# Reading a nanobody interface, side chain by side chain

The target is a gammaproteobacterial inosine/xanthosine triphosphatase, or possibly one domain of it, and the binder is a 117-residue nanobody.

Target sequence: MHHVVSATTNPAKIQAILQAFDEIFGEGSCHIESVSVESGVPEQPFGSEETRAGARNRVANARIAQPHADFWVAIEAGIDDGSTFSWVVIESADRRGEARSATPAVA

Starting nanobody: QVQLQESGGGLVQPGGSLRLSCAASGSISSLMIMGWYRQAPGKQREPVAISFPRDELLYAEPVKGRFTISRDNAQNKVYLQMNSLKPEDTAVYYCWLRNPRLKTLSWGQGTQVTVSS

Backbone model:
């Protein structure tokens, strides 16, 4: 059983995270919990760098809030030249993965 | 089974400093997560500073810039340097250790820190 912490409280994002982890580790193999944490950036970040910083900050804050977890995940939406996008940051105790989404619906 | 013992607590004036030490009875690997929680009277135990693998150090917002966690894996110790102490820092401070591979968790018995005039 893997303990996954979502640094977002948005239900659709939480379900997307759970679905992705179920596909990777198998259905029923993960427990997901959410925490409300600060991003340290504006509510609507501008540009890719500021948005990624927000996602990284949410993960760091979730890690200090729930250091017992196996994974911490954040999804941060941002705006770049009028287009919306998101950054996804996933960490385990000693590894980080990051990806920028091409689809605004994830935001 | 790893046992943890804190030391270095005490009474200090506002603005003062203390250094907490935590000794582990067993081997500490670089993959273990170690850190400090605290519990003030009438409040829940909360994380203060956590040392993750590869020297990644994370701090709770109220202590950023004032507290510094460090670890000595060779001596099986973790430290908390607390500077610019405030009355709000008064709490029992607990050392803890998580082995993420075994999914085990150990707590120390706690050491009292009191910040008062």
């Amino acid at each position: 059983m893997h303990h996954v912490v979502s640094a977002t409280t948005n239900p659709a994002k939480i379900q997307a995270i759970l679905q992705a982890f179920d596909e990777i580790f198998g259905e029923g193999s993960c427990h997901i919990e959410s925490v409300s944490v600060e991003s340290g950036v504006p509510e609507q970040p501008f540009g890719s760098e500021e948005t990624r910083a927000g996602a990284r900050n949410r993960v760091a804050n979730a890690r200090i809030a729930q250091p017992h977890a196996d994974f911490w995940v954040a999804i941060e939406a941002g705006i770049d030249d009028g287009s919306t996008f998101s950054w996804v940051v996933i960490e385990s105790a000693d590894r980080r993965g990051e990806a920028r989404s091409a689809t605004p619906a994830v935001a | 089974q790893v046992q943890l013992q804190e030391s270095g607590g005490g009474l200090v004036q506002p603005g003062g400093s203390l250094r907490l030490s935590c000794a582990a009875s067993g081997s500490i690997s670089s993959l273990m997560i170690m850190g400090w929680y605290r519990q003030a009277p009438g409040k829940q135990r909360e994380p203060v500073a956590i040392s993750f693998p590869r020297d990644e150090l994370l701090y709770a917002e109220p202590v950023k810039g004032r507290f510094t966690i460090s670890r000595d894996n060779a001596q099986n110790k973790v430290y908390l340097q607390m500077n610019s102490l405030k009355p709000e820092d008064t709490a029992v401070y607990y050392c803890w250790l998580r082995n993420p591979r075994l999914k085990t968790l150990s707590w120390g018995q706690g050491t009292q820190v009191t910040v008062s005039s």

The site on the target includes a helix bearing A60, R63 and I64, the loop from P67 to D70, nearby W72, the stretch from E91 to D94, and the N-terminus. Numbering runs sequentially along each chain, not by an antibody scheme.

All structures and effects on binding here come from computation, not experiment. Each trial changes the best design so far, called the reference, and is compared with it.

## 1. What does P100N do in CDR3?

Predicted binding is stronger. The proline rests against target A93, which the asparagine only grazes. Nearby, binder R98 trades its hydrogen bond to the backbone of target H68 for bonds to that residue's side chain and the A69 backbone. The gain may therefore be indirect, with a looser loop letting R98 settle differently. P100N joins the reference.

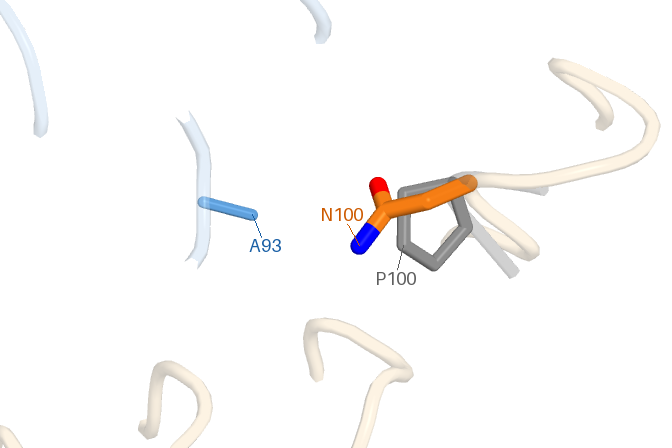
P100N beside target A93, with the old side chain gray, the new one orange and target residues blue. Only one of the repeated predictions is pictured each time, with dashes for its possible hydrogen bonds; some don't hold up in repeat predictions, and the text doesn't count them.

## 2. How does R98M fare in the same loop?

The modelled interaction gets weaker. The arginine hydrogen-bonds to target H68 and A69 and forms a salt bridge with D70. Methionine is long but uncharged, and cannot stand in for those polar contacts. The nanobody adopts another pose, with M98 against target P11, I14 and Q15, which suggests that R98 helps fix its position.

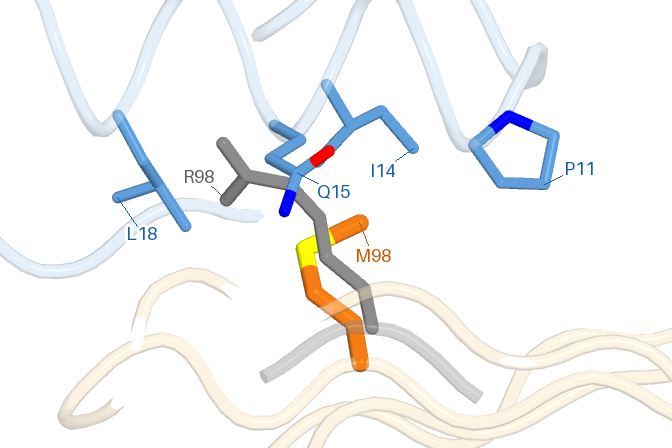
R98M with target P11, I14, Q15 and L18, the old binder overlaid on the new pose.

## 3. What happens with F52E+Y59F in CDR2?

This pair ranks far lower. In the reference, F52 lies against target R63 and W72, while Y59 only brushes I64. The variant cannot be placed reliably, so its contacts are unknown. Replacing a well-seated ring with a charge is the likelier cause, though the changes are not separated.

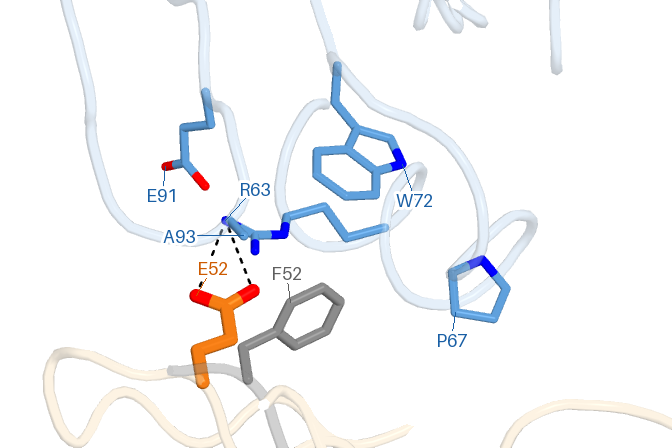
F52E with target R63, P67, W72, E91 and A93.

## 4. And F52S+L58F?

Predicted binding is much weaker, with no trustworthy arrangement of the complex. Serine removes the ring that meets target R63 and W72. Phenylalanine adds bulk where L58 fits against A60, R63 and I64 on the target helix. Either change could upset the fit.

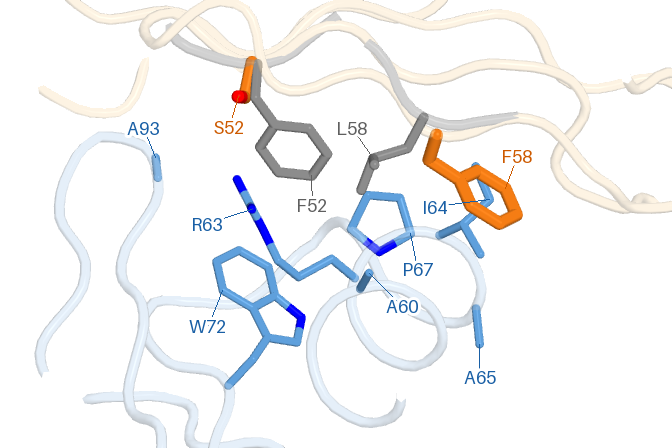
F52S+L58F overlaid on the earlier pose, near target A60, R63, I64, P67 and W72.

## 5. Does M32D in CDR1 make a difference?

Yes, it is predicted to be advantageous. Neither the methionine nor the aspartate keeps a consistent contact with the target, so the contacts do not explain the gain. An effect on loop shape or overall charge is possible. M32D is carried forward alongside P100N.

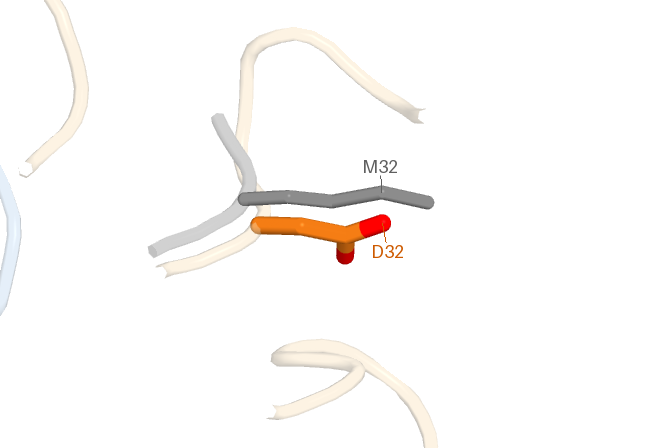
M32D, with no target residue close enough to be drawn.

## 6. What comes of R98K+K103R in CDR3?

The swap ranks lower. Both positions stay positive and keep their salt bridges to target D70. K98 bonds to the backbone of target H68 and A69, but lacks the arginine's bond to the H68 side chain and its snug contact with A69. R103 loses the lysine's bond to the target M1 backbone. Charge alone seems insufficient here, and the geometry of the hydrogen bond donors probably matters too.

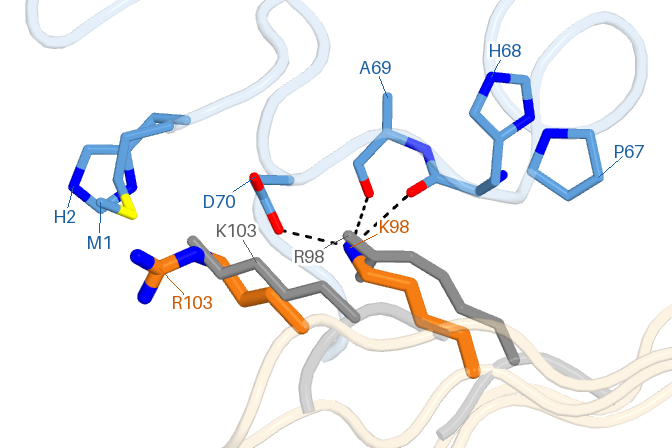
R98K+K103R with target M1, H2, H68, A69 and D70.

## 7. What is the effect of F52Y?

It is predicted to be severely damaging. The phenylalanine sits among target R63, W72 and A93, whereas the tyrosine variant finds no dependable placement. The only difference is a hydroxyl, so this spot may lack the room for it, or a partner to repay the cost of burying it.

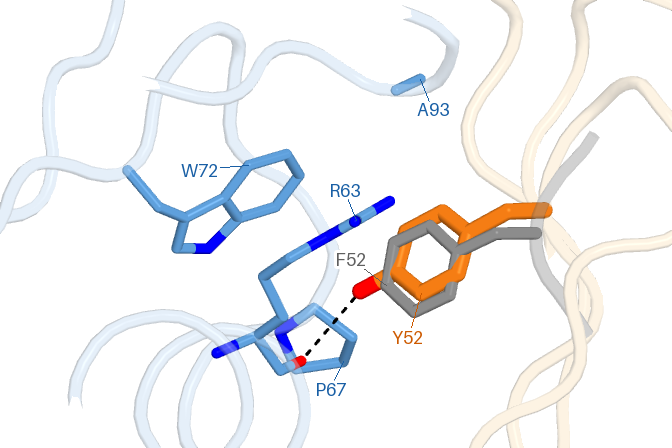
F52Y with target R63, P67, W72 and A93.

## 8. Where does N100P+L105N take CDR3?

The modelled interaction gets stronger. The restored proline sits against target A93 again, while N105 only skims the H68 that leucine leaned on. Binder L31 gains contact with target D94, and binder F52 with P67. Binder R98 returns to the H68 backbone, giving up its bonds to the H68 side chain and A69.

Since removing this proline helped in trial 1, L105N may be responsible, but it is never tested alone. Both changes enter the reference, which now differs from the start by M32D+L105N.

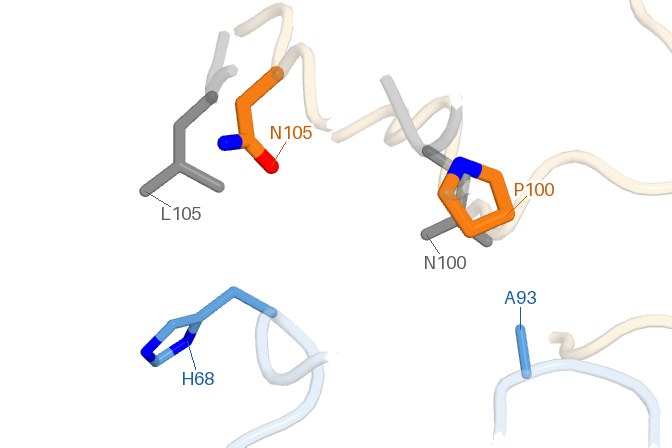
N100P+L105N with target H68 and A93.

## 9. How does the design respond to I50W+W96Y?

Predicted binding becomes far weaker. In CDR2, W50 keeps the isoleucine's contacts with target I64 and P67 and adds a hydrogen bond to the I64 backbone. In CDR3, Y96 still meets target P67 but loses H68. Binder Y37 also leaves target P67, and binder L58 leaves A60. Redistributing the bulk seems to disturb the surrounding fit more than the new bond can repay.

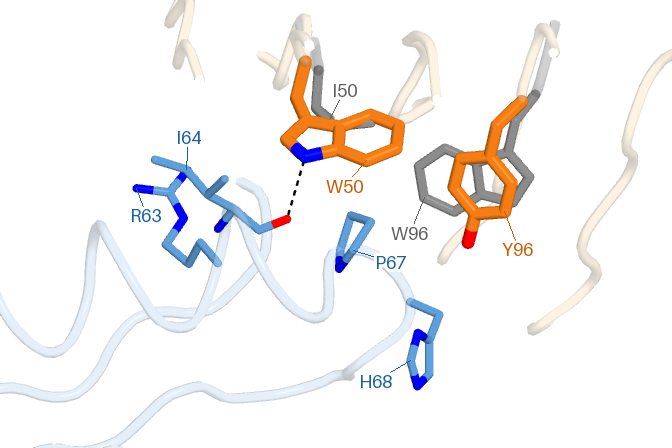
I50W+W96Y with target R63, I64, P67 and H68.

## 10. What about R98N?

It ranks far lower, and the model cannot settle on a convincing complex. The arginine lies along target H68, bonds to its backbone and pairs with D70. Asparagine can donate hydrogen bonds, but it is short and neutral. Together with R98M, this suggests a need for both reach and positive charge.

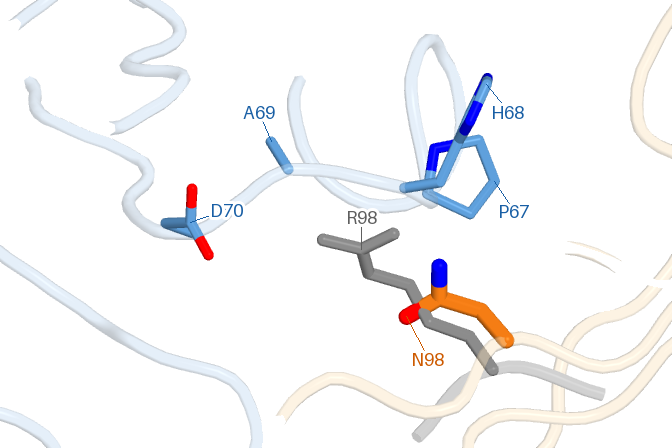
R98N with target P67, H68, A69 and D70.

## 11. What follows from P53I+E56Q in CDR2?

The pair is predicted to be damaging. I53 keeps the proline's contacts with target A93 and D94, but binder L31 and I33 lose theirs with the same stretch. Q56 removes a negative charge near target E91, yet also reduces the salt bridge with R63 to a hydrogen bond. An altered loop, the lost charge pair or both could be responsible.

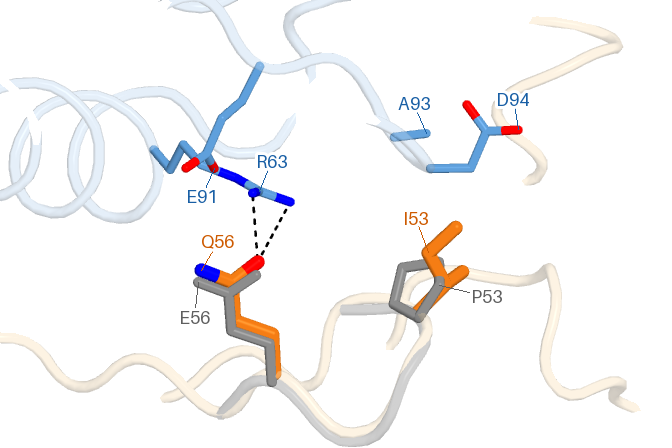
P53I+E56Q with target R63, E91, A93 and D94.

## 12. How does F52D+P100T turn out?

The modelled interaction gets much weaker. D52 forms a salt bridge with target R63 but gives up the ring's contacts with P67 and W72, and T100 hardly reaches target A93. Binder R54 gains a salt bridge with target E91 while coming close to the like charges of target R63 and R96. The new ion pairs appear to be poor compensation for lost nonpolar contact, although neither change can be blamed alone.

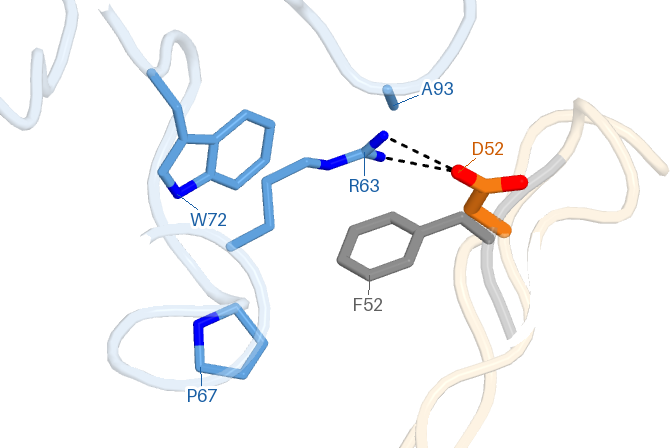
F52D with target R63, P67, W72 and A93.

## 13. What does P53G do by itself?

Predicted binding is weaker. The proline ring presses against target A93 and D94, while glycine makes no lasting contact, and binder I33 also loses A93. Proline probably supplies both a small contact surface and a defined bend in CDR2. That would also fit trial 11, where isoleucine offers the surface without the backbone constraint.

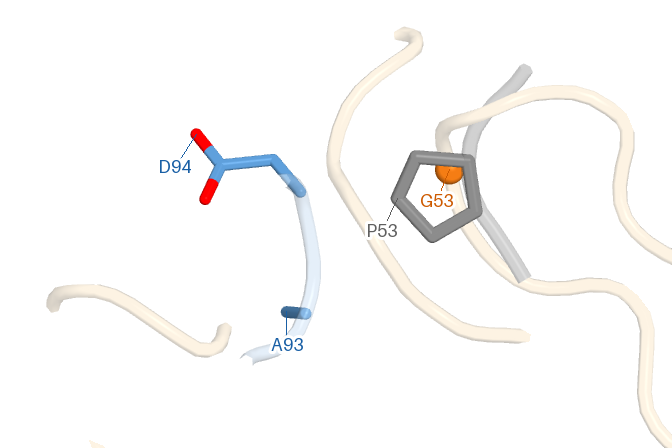
P53G with target A93 and D94.

## 14. How does N105F compare with the reference?

It ranks much lower. Phenylalanine makes fuller contact with target H68 than asparagine does, but binder W96 loses H68, and binder P47 and F52 lose target P67. The ring may crowd this edge and shift the rest of the interface. That reading fits trial 8, where leucine gives way to a smaller side chain.

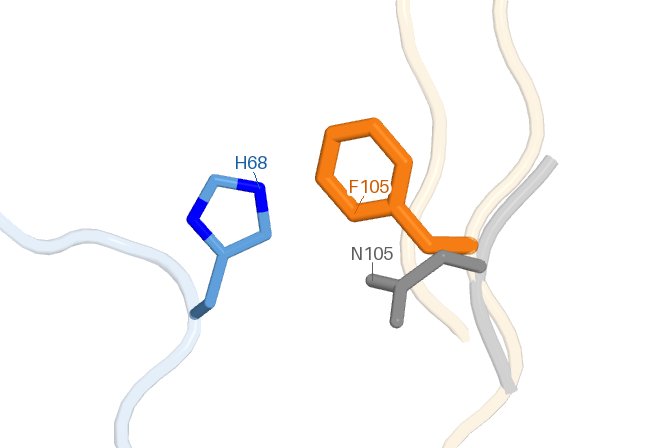
N105F beside target H68.

## 15. What does L58Y bring to CDR2?

This change is predicted to be highly damaging. Tyrosine meets the same target residues as leucine, A60, R63 and I64, and the only contact lost is between binder L31 and target D94. That hardly explains so large a drop. An aromatic ring may simply fit this helix face poorly, which is consistent with the L58F variant in trial 4.

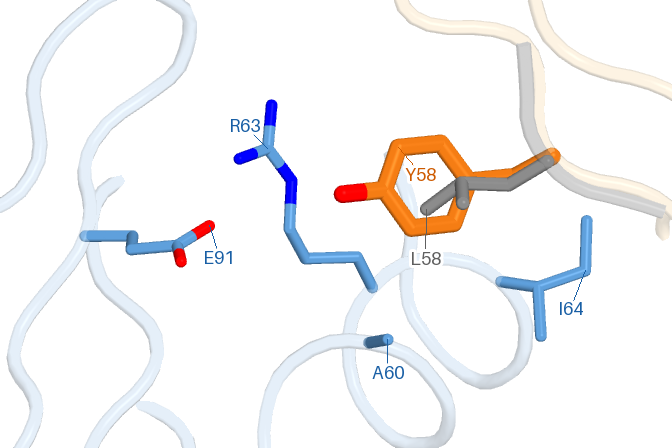
L58Y with target A60, R63, I64 and E91.

## 16. What is the result of K103N+N105F?

Predicted binding is far weaker. K103 hydrogen-bonds to target H2 and the M1 backbone and forms a salt bridge with D70, while N103 keeps only a glancing contact with D70. F105 again leans on target H68. Binder R98 gains a bond to the target A69 backbone, and binder L31 loses D94. Losing the lysine looks costly, but N105F already causes a large drop alone, so the share due to K103N is uncertain.

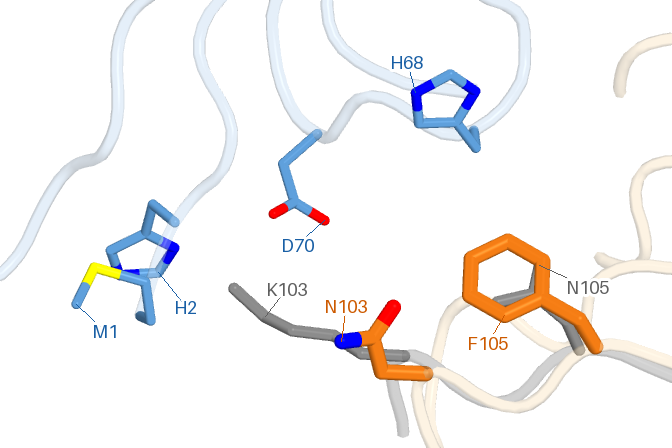
K103N+N105F with target M1, H2, H68 and D70.

## 17. Where does F52W+R54D lead?

The design ranks far lower, and its pose changes. F52 had nestled against target R63, P67 and W72, with R54 bonded to the D94 backbone. Now W52 meets target A12, K13 and A77, and D54 meets P11. The larger ring may not fit the original site, and an aspartate could be repelled by target E91 and D94.

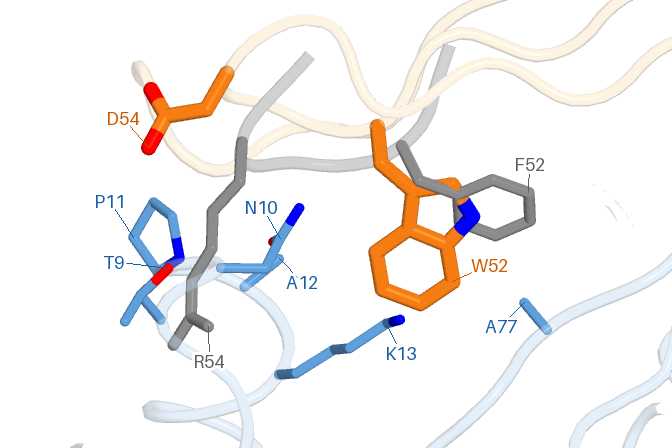
F52W+R54D with target P11, A12, K13 and A77, the old binder overlaid on the new pose.

## What this target wants

The best design is the one from trial 8, carrying M32D+L105N. It ranks far higher than the start, and its interface is predicted with confidence.

Final nanobody: QVQLQESGGGLVQPGGSLRLSCAASGSISSLDIMGWYRQAPGKQREPVAISFPRDELLYAEPVKGRFTISRDNAQNKVYLQMNSLKPEDTAVYYCWLRNPRLKTNSWGQGTQVTVSS

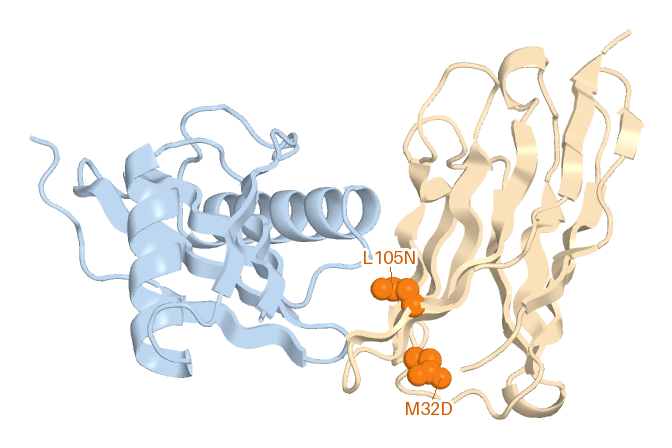
The final complex, with the target pale blue, the binder pale orange and side chains that differ from the start as orange spheres.

The predictions favor a closely fitted nonpolar center. Binder Y37, P47, I50, F52, L58 and W96 cover the target helix and the surface around P67. Position 52 is best left as phenylalanine, since even tyrosine ranks far lower, and position 58 prefers leucine to an aromatic ring. Binder P53 supplies a compact, rigid contact with target A93 and D94, supported by L31, I33 and P100, although position 100 also accepts asparagine in one setting.

Around that center, the models favor long, positive side chains facing target D70: arginine at binder 98 and, on less direct evidence, lysine at 103. Binder E56 pairs with target R63 and binder R54 bonds to the D94 backbone, though neither is tested alone. Aspartate is favored at binder 32 for reasons the contacts leave open, and a small polar residue appears to suit 105.

The predictions argue against extra bulk at 52, 58 or 105, glycine at 53 and neutral residues at 98. They also warn against counting on a new hydrogen bond or salt bridge when it comes at the expense of the existing fit.